A binder for this site has to solve two chemical problems at once. The surface is made mostly of strands, and it is studded with positively charged lysines and an arginine, which call for negative charge or hydrogen-bonding partners. Between them lie small patches of alanine, valine, leucine and proline, which offer little grip unless something nonpolar covers them. The target is adenylosuccinate synthase from an Acetobacteraceae bacterium, and the chain shown may be only one domain of it. The binder is a small helical protein of 84 residues. Structures and outcomes alike were computed, not measured, so whether any of these designs really binds is unknown.

Target sequence: MKHLLLTVFLSISPIVAFAHGTAPAAQHGGTVAETSDDHWVELVITGRLISVYVGDQANTPIPSARVGGKATVLIGGKSQKVMLVPADANRLTGQLDPAATGKVTAVLALTINDKPSQVRFTLTQP

Starting binder: SSSLSIDTLYDIFDFYKDNIEEVKNKKGASKKSKKSSVIAILKNLIDFFEFLLDEVDDLSDDEKKAIKKLIKIAKKMLKKAKAA

The two are predicted to dock like this:
Amino acid sequence: MKHLLLTVFLSISPIVAFAHGTAPAAQHGGTVAETSDDHWVELVITGRLISVYVGDQANTPIPSARVGGKATVLIGGKSQKVMLVPADANRLTGQLDPAATGKVTAVLALTINDKPSQVRFTLTQP
Amino acid sequence: SSSLSIDTLYDIFDFYKDNIEEVKNKKGASKKSKKSSVIAILKNLIDFFEFLLDEVDDLSDDEKKAIKKLIKIAKKMLKKAKAA
């Protein structure tokens, strides 16, 4: 008869512990920054669409239903306010007008699990 | 021009002020937690406007004056928030 399979259920979840100042890798082709309250945020800008993904300190996704937010986006010396609304289970979206080109500075004011949080991005859009 | 406008500076300042008001109006948060959040927002506001003053080239004299005024206002708000 066959060997008794001792199934050592090793849960190989790579819990990547991120030290302060070490951002996790972008998962959506964007830029990652740490918020004032130890959350990770990935910002993706594609033309006129701004997408925001929020994770906890272990970079586990926070449901978009638990996140609210708005942004002020500075492009070419002009700012625009952008409302962020849930679009998918773990994504919020907003609309830029005009589309982002060149140097972009975005300040996000988020509410994550009902707590205020802030993060700033400086990036260059092709 | 790609220079900041006075209207843009005030729009950004008002963005931070709106964030502060949302914290102050939050139900269920402790007074200590609200105080800490307001202080953090004000420090970020000051840091951002100091970043603009230090790193944006071609600021007009009027733009520099407006940024310095807004920093002074924010520092006064910060002092008040710390004393609360």

On the target, the charged residues of the site are K70, K78, K81, K103 and R120 in strands and D114 in a loop. The nonpolar ones include A71, L74, V107, A109 and P116, with polar neighbors such as T72, S79, T105, Q118 and T122. The starting binder had no dependable modelled placement on this surface, so its contacts could not be read. It served as the first running best, and each edit below was made on the running best of its moment.

The first step was Y16S, in the binder's first helix. Introducing Y16S was predicted to lower binding to the target. Neither version had a placement reliable enough to show what residue 16 touched. Serine is much smaller than tyrosine and has no aromatic ring, so lost nonpolar surface may be the reason. The running best stayed as it was.

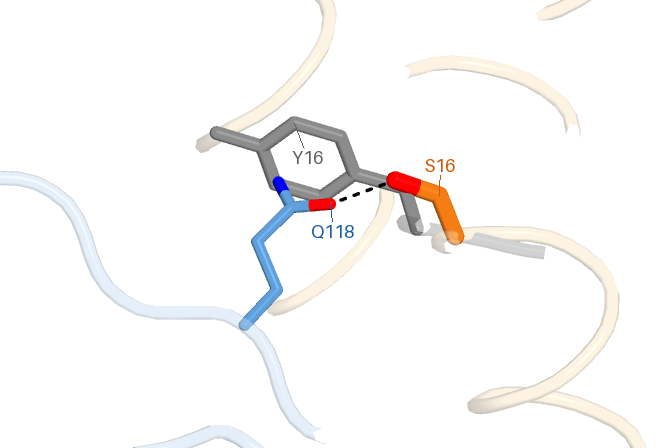
Close-up of the binder edit Y16S, old side chain in gray and new one in orange, with target residue Q118 in blue. Dashes in these pictures mark polar contacts in a single prediction; only those that persist from model to model count as bonds in the text.

Next came D47T, in the binder's second helix. The D47T change was predicted to hurt binding. No trustworthy contacts were available before or after. The edit swapped a negative charge for a neutral polar group, which may matter beside a target surface rich in positive charge, though no partner for D47 could be identified. The edit was dropped.

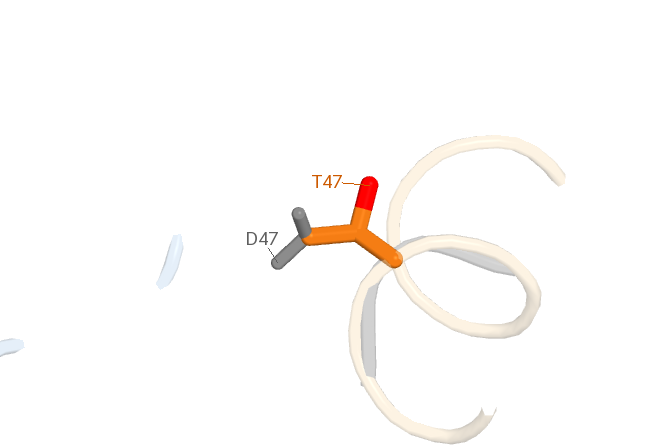
Close-up of the binder edit D47T; no target residue is close enough to be drawn.

The following step, L52F, put a bulkier aromatic side chain in the second helix. With L52F in place, predicted binding fell. Both residues are nonpolar, so polarity is not the issue; the larger ring may simply have suited its surroundings less well. The models could not say whether those surroundings belonged to the target or to the binder itself. The running best kept L52.

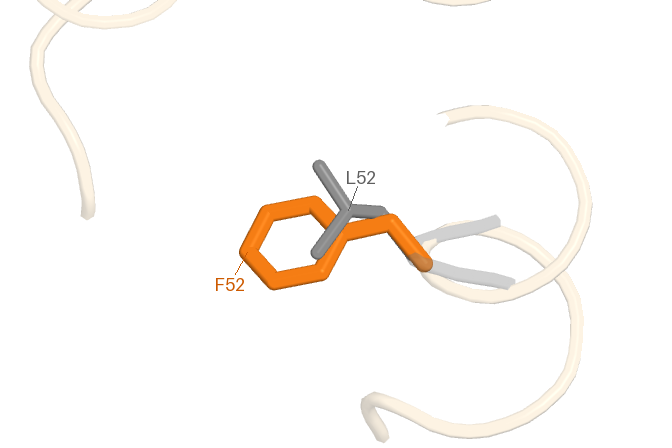
Close-up of the binder edit L52F; no target residue is close enough to be drawn.

The same position was then changed to isoleucine, L52I. This edit, compared with the running best, was predicted to produce looser binding. Isoleucine is as nonpolar as leucine and similar in size, but branched differently, so side-chain shape may count here. Again no contact could be read with confidence, and L52 stayed.

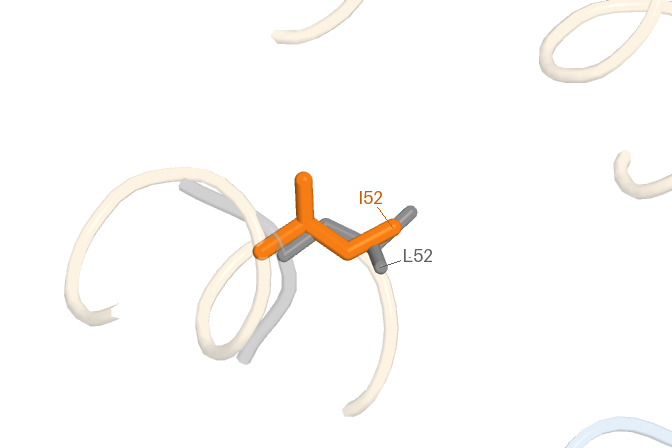
Close-up of the binder edit L52I; no target residue is close enough to be drawn.

V23N replaced a nonpolar side chain near the end of the first helix with a polar one. In the V23N variant, the predicted interaction with the target was weakened. A loss of nonpolar character could account for that, but the uncertain placement left V23 without a visible partner. The edit was not kept.

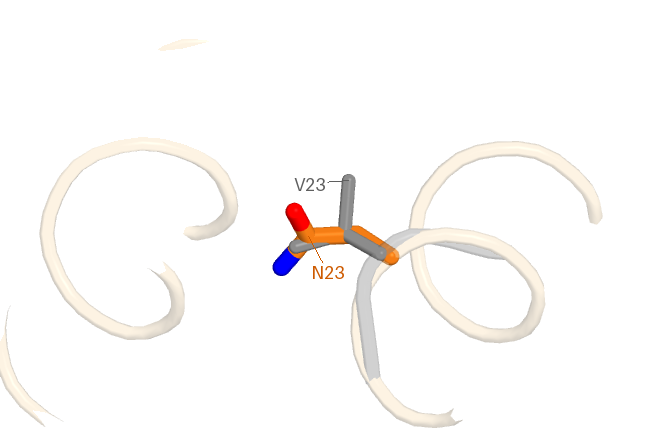
Close-up of the binder edit V23N; no target residue is close enough to be drawn.

N19K, also in the first helix, gave a neutral polar residue a positive charge. As a result of N19K, affinity toward the target was predicted to be lost. Adding positive charge opposite a lysine-rich surface could cause repulsion, although the models did not place residue 19 firmly against any one target residue. N19 remained.

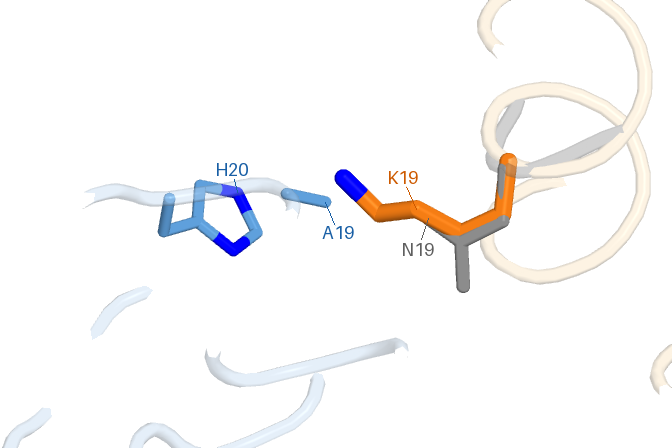
Close-up of the binder edit N19K, with target residues A19 and H20 drawn.

D47A returned to the second helix and removed the same charge as D47T, this time leaving only a small nonpolar side chain. Introducing D47A was predicted to lower binding to the target. Both replacements of D47 cost the binder a negative charge and both scored as losses, which fits a useful role for that charge without proving one. The running best was unchanged.

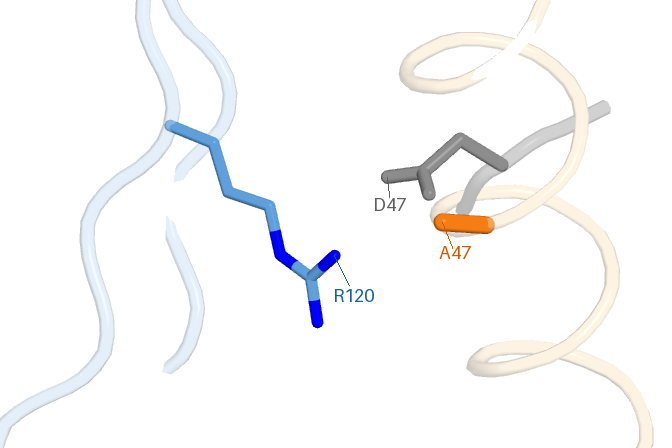
Close-up of the binder edit D47A, with target residue R120 drawn.

F48M exchanged an aromatic ring in the second helix for a flexible nonpolar chain. The F48M change was predicted to hurt binding. Methionine keeps the nonpolar character but not the flat, rigid ring, so aromaticity may be what was missed. Contacts were unreadable on both sides of the comparison, and F48 stayed.

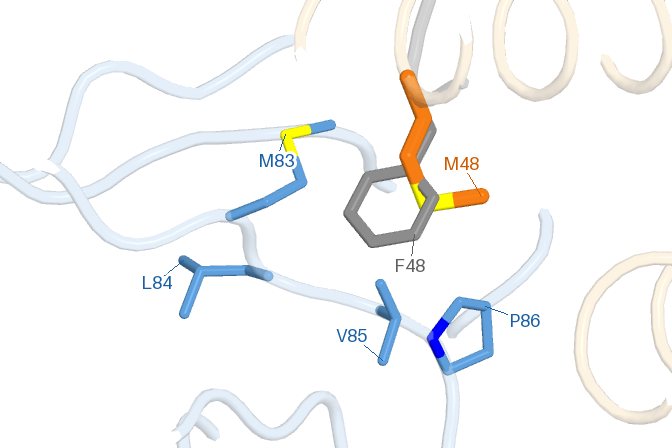
Close-up of the binder edit F48M, with target residues M83, L84, V85 and P86 drawn.

Two edits to the first helix then came together, F15L/N19D. With F15L/N19D in place, predicted binding fell. One edit took away an aromatic ring and the other added a negative charge that might have been expected to suit the lysines. Since they were made as a pair and lacked a reliable placement, the loss cannot be assigned to either. Neither was carried forward.

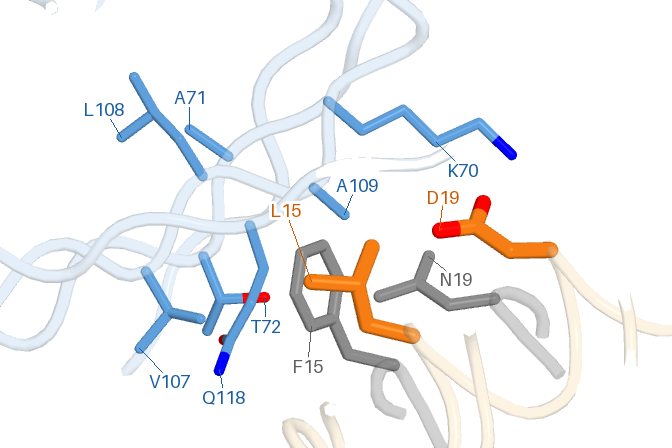
Close-up of the binder edits F15L/N19D, with target residues K70, A71, T72, V107, L108, A109 and Q118 drawn.

K26R, in the loop after the first helix, kept the positive charge but changed the group that carries it. Compared with the running best, this edit was predicted to produce looser binding. With charge conserved and no firm contacts to consult, the models offer no clear explanation. K26 was retained.

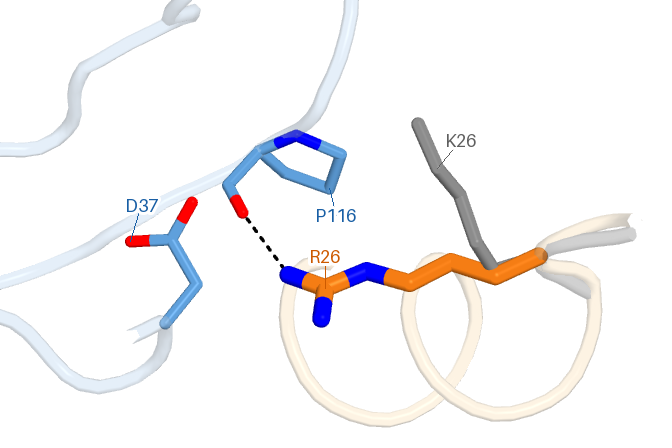
Close-up of the binder edit K26R, with target residues D37 and P116 drawn.

T8A/A29F paired a trim near the start of the first helix with a large aromatic in the loop between helices. In the T8A/A29F variant, the predicted interaction with the target was greatly strengthened, and it became the running best. The binder now had a usable placement: A8 rested against the target's K78, and F29 lay against D114, K115 and P116. The new ring's nonpolar surface probably suits the proline, but the old contacts are unknown and the two edits were never separated, so the gain belongs to the pair.

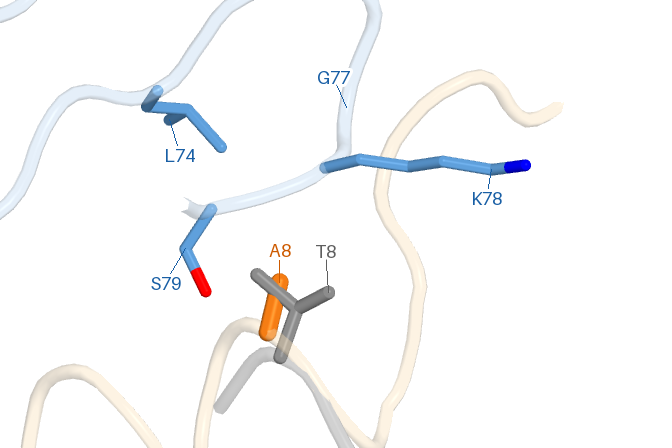
Close-up of the binder edit T8A, with target residues L74, G77, K78 and S79 drawn.

S37F changed a small polar residue at the start of the second helix into an aromatic one. As a result of S37F, affinity toward the target was predicted to be gained, by a plain margin. S37 had already sat against the target's P116, and F37 kept that partner while offering it far more nonpolar surface, the likely reason for the gain. Around it, the binder's K26 picked up contact with P116 while F29 gave up its own. The edit was carried forward.

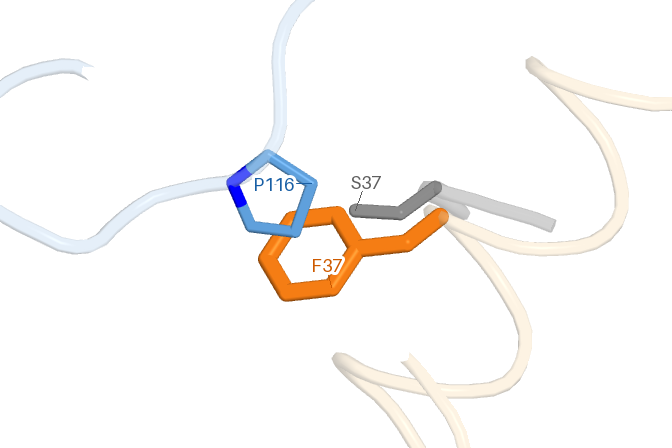
Close-up of the binder edit S37F, with target residue P116 drawn.

V56F enlarged a nonpolar residue in the loop after the second helix. Introducing V56F was predicted to raise binding to the target, again plainly. V56 had made no steady contact with the target, whereas F56 reached L74, a natural nonpolar match for an aromatic ring. The neighboring E55 also gained a salt bridge with the target's K103, so the new ring may not account for the whole improvement. This variant became the running best.

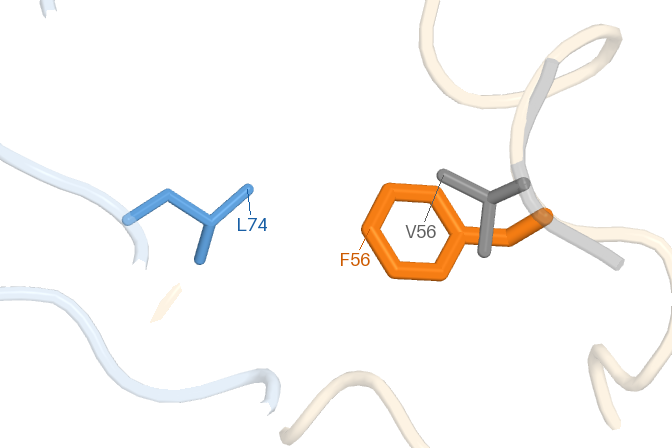
Close-up of the binder edit V56F, with target residue L74 drawn.

Y16S was then tried again, now on a binder with a readable interface. The Y16S change was predicted to hurt binding severely. In the running best, Y16 lay against the target's V107; with serine there, the model no longer gave a dependable placement at all. Losing the large aromatic surface over V107 is the likeliest cause. Y16 was kept.

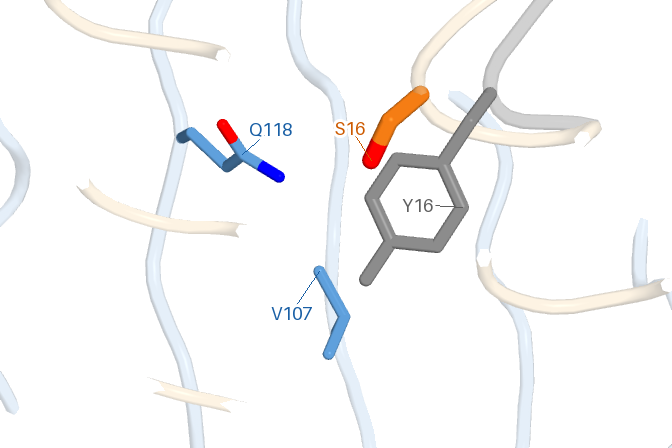
Close-up of the binder edit Y16S, with target residues V107 and Q118 drawn.

Y16L/E22V altered two residues of the first helix. With Y16L/E22V in place, predicted binding fell by a large margin. Before the edits, Y16 covered V107 and E22 formed a salt bridge with the target's K70; afterwards the placement was again unreliable. Valine cannot replace E22's charge, and leucine lacks tyrosine's ring, but the pair does not show how much each contributed. Neither edit was kept.

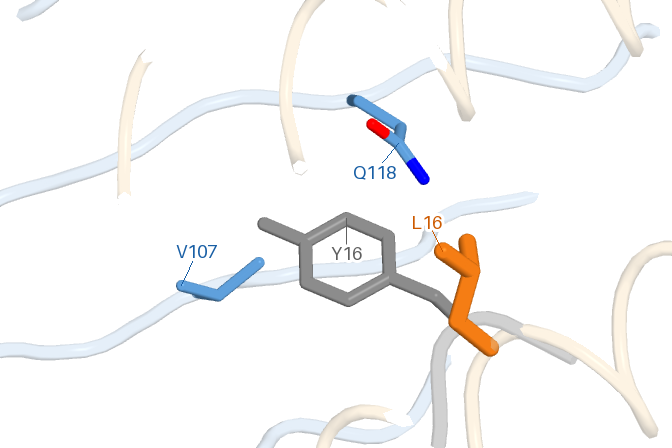
Close-up of the binder edit Y16L, with target residues V107 and Q118 drawn.

N44D gave a neutral polar residue in the second helix a negative charge. Compared with the running best, N44D was predicted to produce tighter binding, by a plain margin. N44 had hydrogen-bonded to the target's Q118; D44 instead formed a salt bridge with R120, and opposite charges are the probable reason for the gain. The bond to Q118 was taken up by the binder's N19. Elsewhere, A8 gained contact with S79 and I12 shifted from T72 to L74, while L4 lost L74 and S5 lost a hydrogen bond to the backbone of G77. N44D joined the running best.

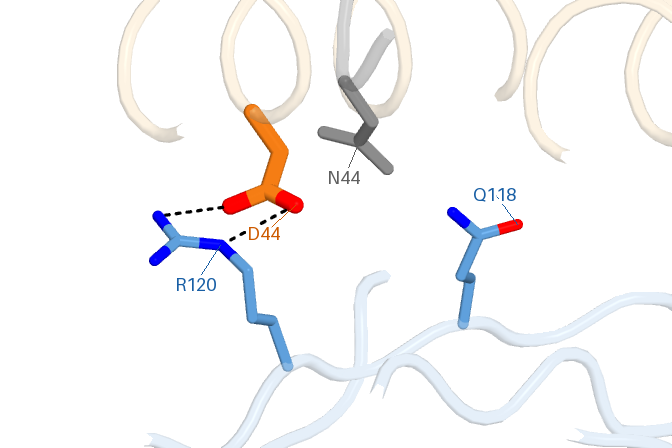
Close-up of the binder edit N44D, with target residues Q118 and R120 drawn.

Y16S came up once more on this improved background. In the Y16S variant, the predicted interaction with the target was greatly weakened. This time the placement held well enough to compare: Y16 had covered V107, while S16 only grazed V107 and Q118. The binder's K26 also lost its hydrogen bond to the backbone of D114, and L4 and I12 lost contacts with G77 and S79. D11 gained a hydrogen bond to S79, which evidently did not compensate. The edit was rejected.

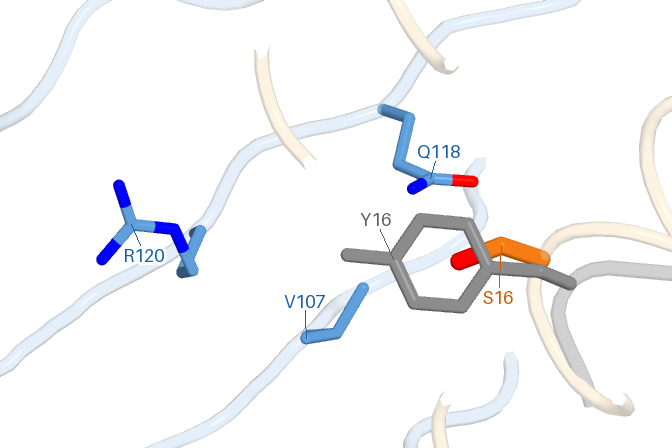
Close-up of the binder edit Y16S on the later background, with target residues V107, Q118 and R120 drawn.

F15A/A40R shrank an aromatic residue in the first helix and placed a positive charge in the second. As a result of F15A/A40R, affinity toward the target was predicted to be lost, and heavily. F15 had covered K70, A71, T72, V107 and A109, but A15 made only slight contact with T72. R40, by contrast, gained a salt bridge with the target's D38 and a hydrogen bond to the backbone of S36. The lost aromatic surface is the likelier culprit, though the pair was not tested apart. The running best held.

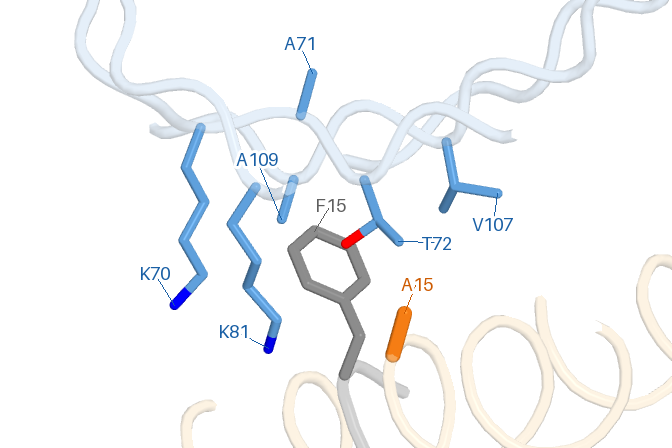
Close-up of the binder edit F15A, with target residues K70, A71, T72, K81, V107 and A109 drawn.

D11A removed a negative charge from the first helix. Introducing D11A was predicted to leave binding to the target essentially intact. D11 had made only light contact with S79, and A11 did the same, so little was at stake. The binder's F51 lost its contact with T122, without a visible penalty overall. With no gain to justify it, the edit was not carried forward.

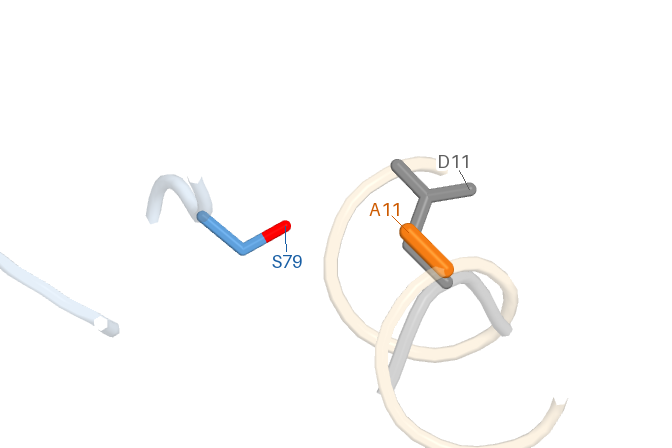
Close-up of the binder edit D11A, with target residue S79 drawn.

The overall best was therefore the binder carrying T8A, A29F, S37F, V56F and N44D, predicted to be far better than the starting design and modelled with a confident interface.

Final binder: SSSLSIDALYDIFDFYKDNIEEVKNKKGFSKKSKKSFVIAILKDLIDFFEFLLDEFDDLSDDEKKAIKKLIKIAKKMLKKAKAA

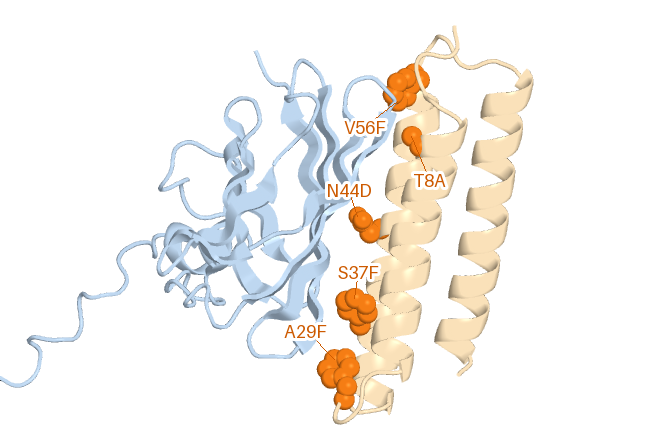
The whole final complex, target in pale blue and binder in pale orange, with the side chains that differ from the start shown as orange spheres.

What the predictions favor at this target is aromatic surface over the nonpolar patches and negative charge facing the positive ones. In the center, Y16 covers V107, and F15 spreads over K70, A71, T72, V107 and A109. Position 16 has the firmest support: serine was predicted to be worse on every background tried, and leucine also failed, though only alongside the loss of E22. Position 15 appears to want its ring too, but both tests of it came with a second edit. F48 lies against T105, V107 and R120, and replacing it with methionine was predicted to cost binding.

Around P116, large nonpolar side chains are favored. F37 has the clearest case, since S37F was tested alone. F29 also rests there, but its benefit remains tied to T8A. V23 touches the same proline, and asparagine in its place was predicted to be worse. At the other end, F56 was favored over valine; it met L74 when introduced and G77 in the final model.

For charge, D44 opposite R120 is the best-supported pairing. E22 with K70 and E55 with K103 follow the same logic, though neither was isolated. N19 hydrogen-bonds to K70 and Q118 in the final model, and giving it a positive charge was predicted to hurt. Not every polar contact matters, however: D11 could become alanine at no predicted cost, and its hydrogen bond to S79 appeared in two variants that were predicted to be far worse.

The predictions therefore advise against shrinking the central aromatics, putting polar groups where nonpolar ones meet P116, or adding positive charge near the lysines. They also advise leaving L52 and D47 alone, since both replacements tried at each were predicted to be worse, even though neither residue contacts the target in the final model and the reason remains open.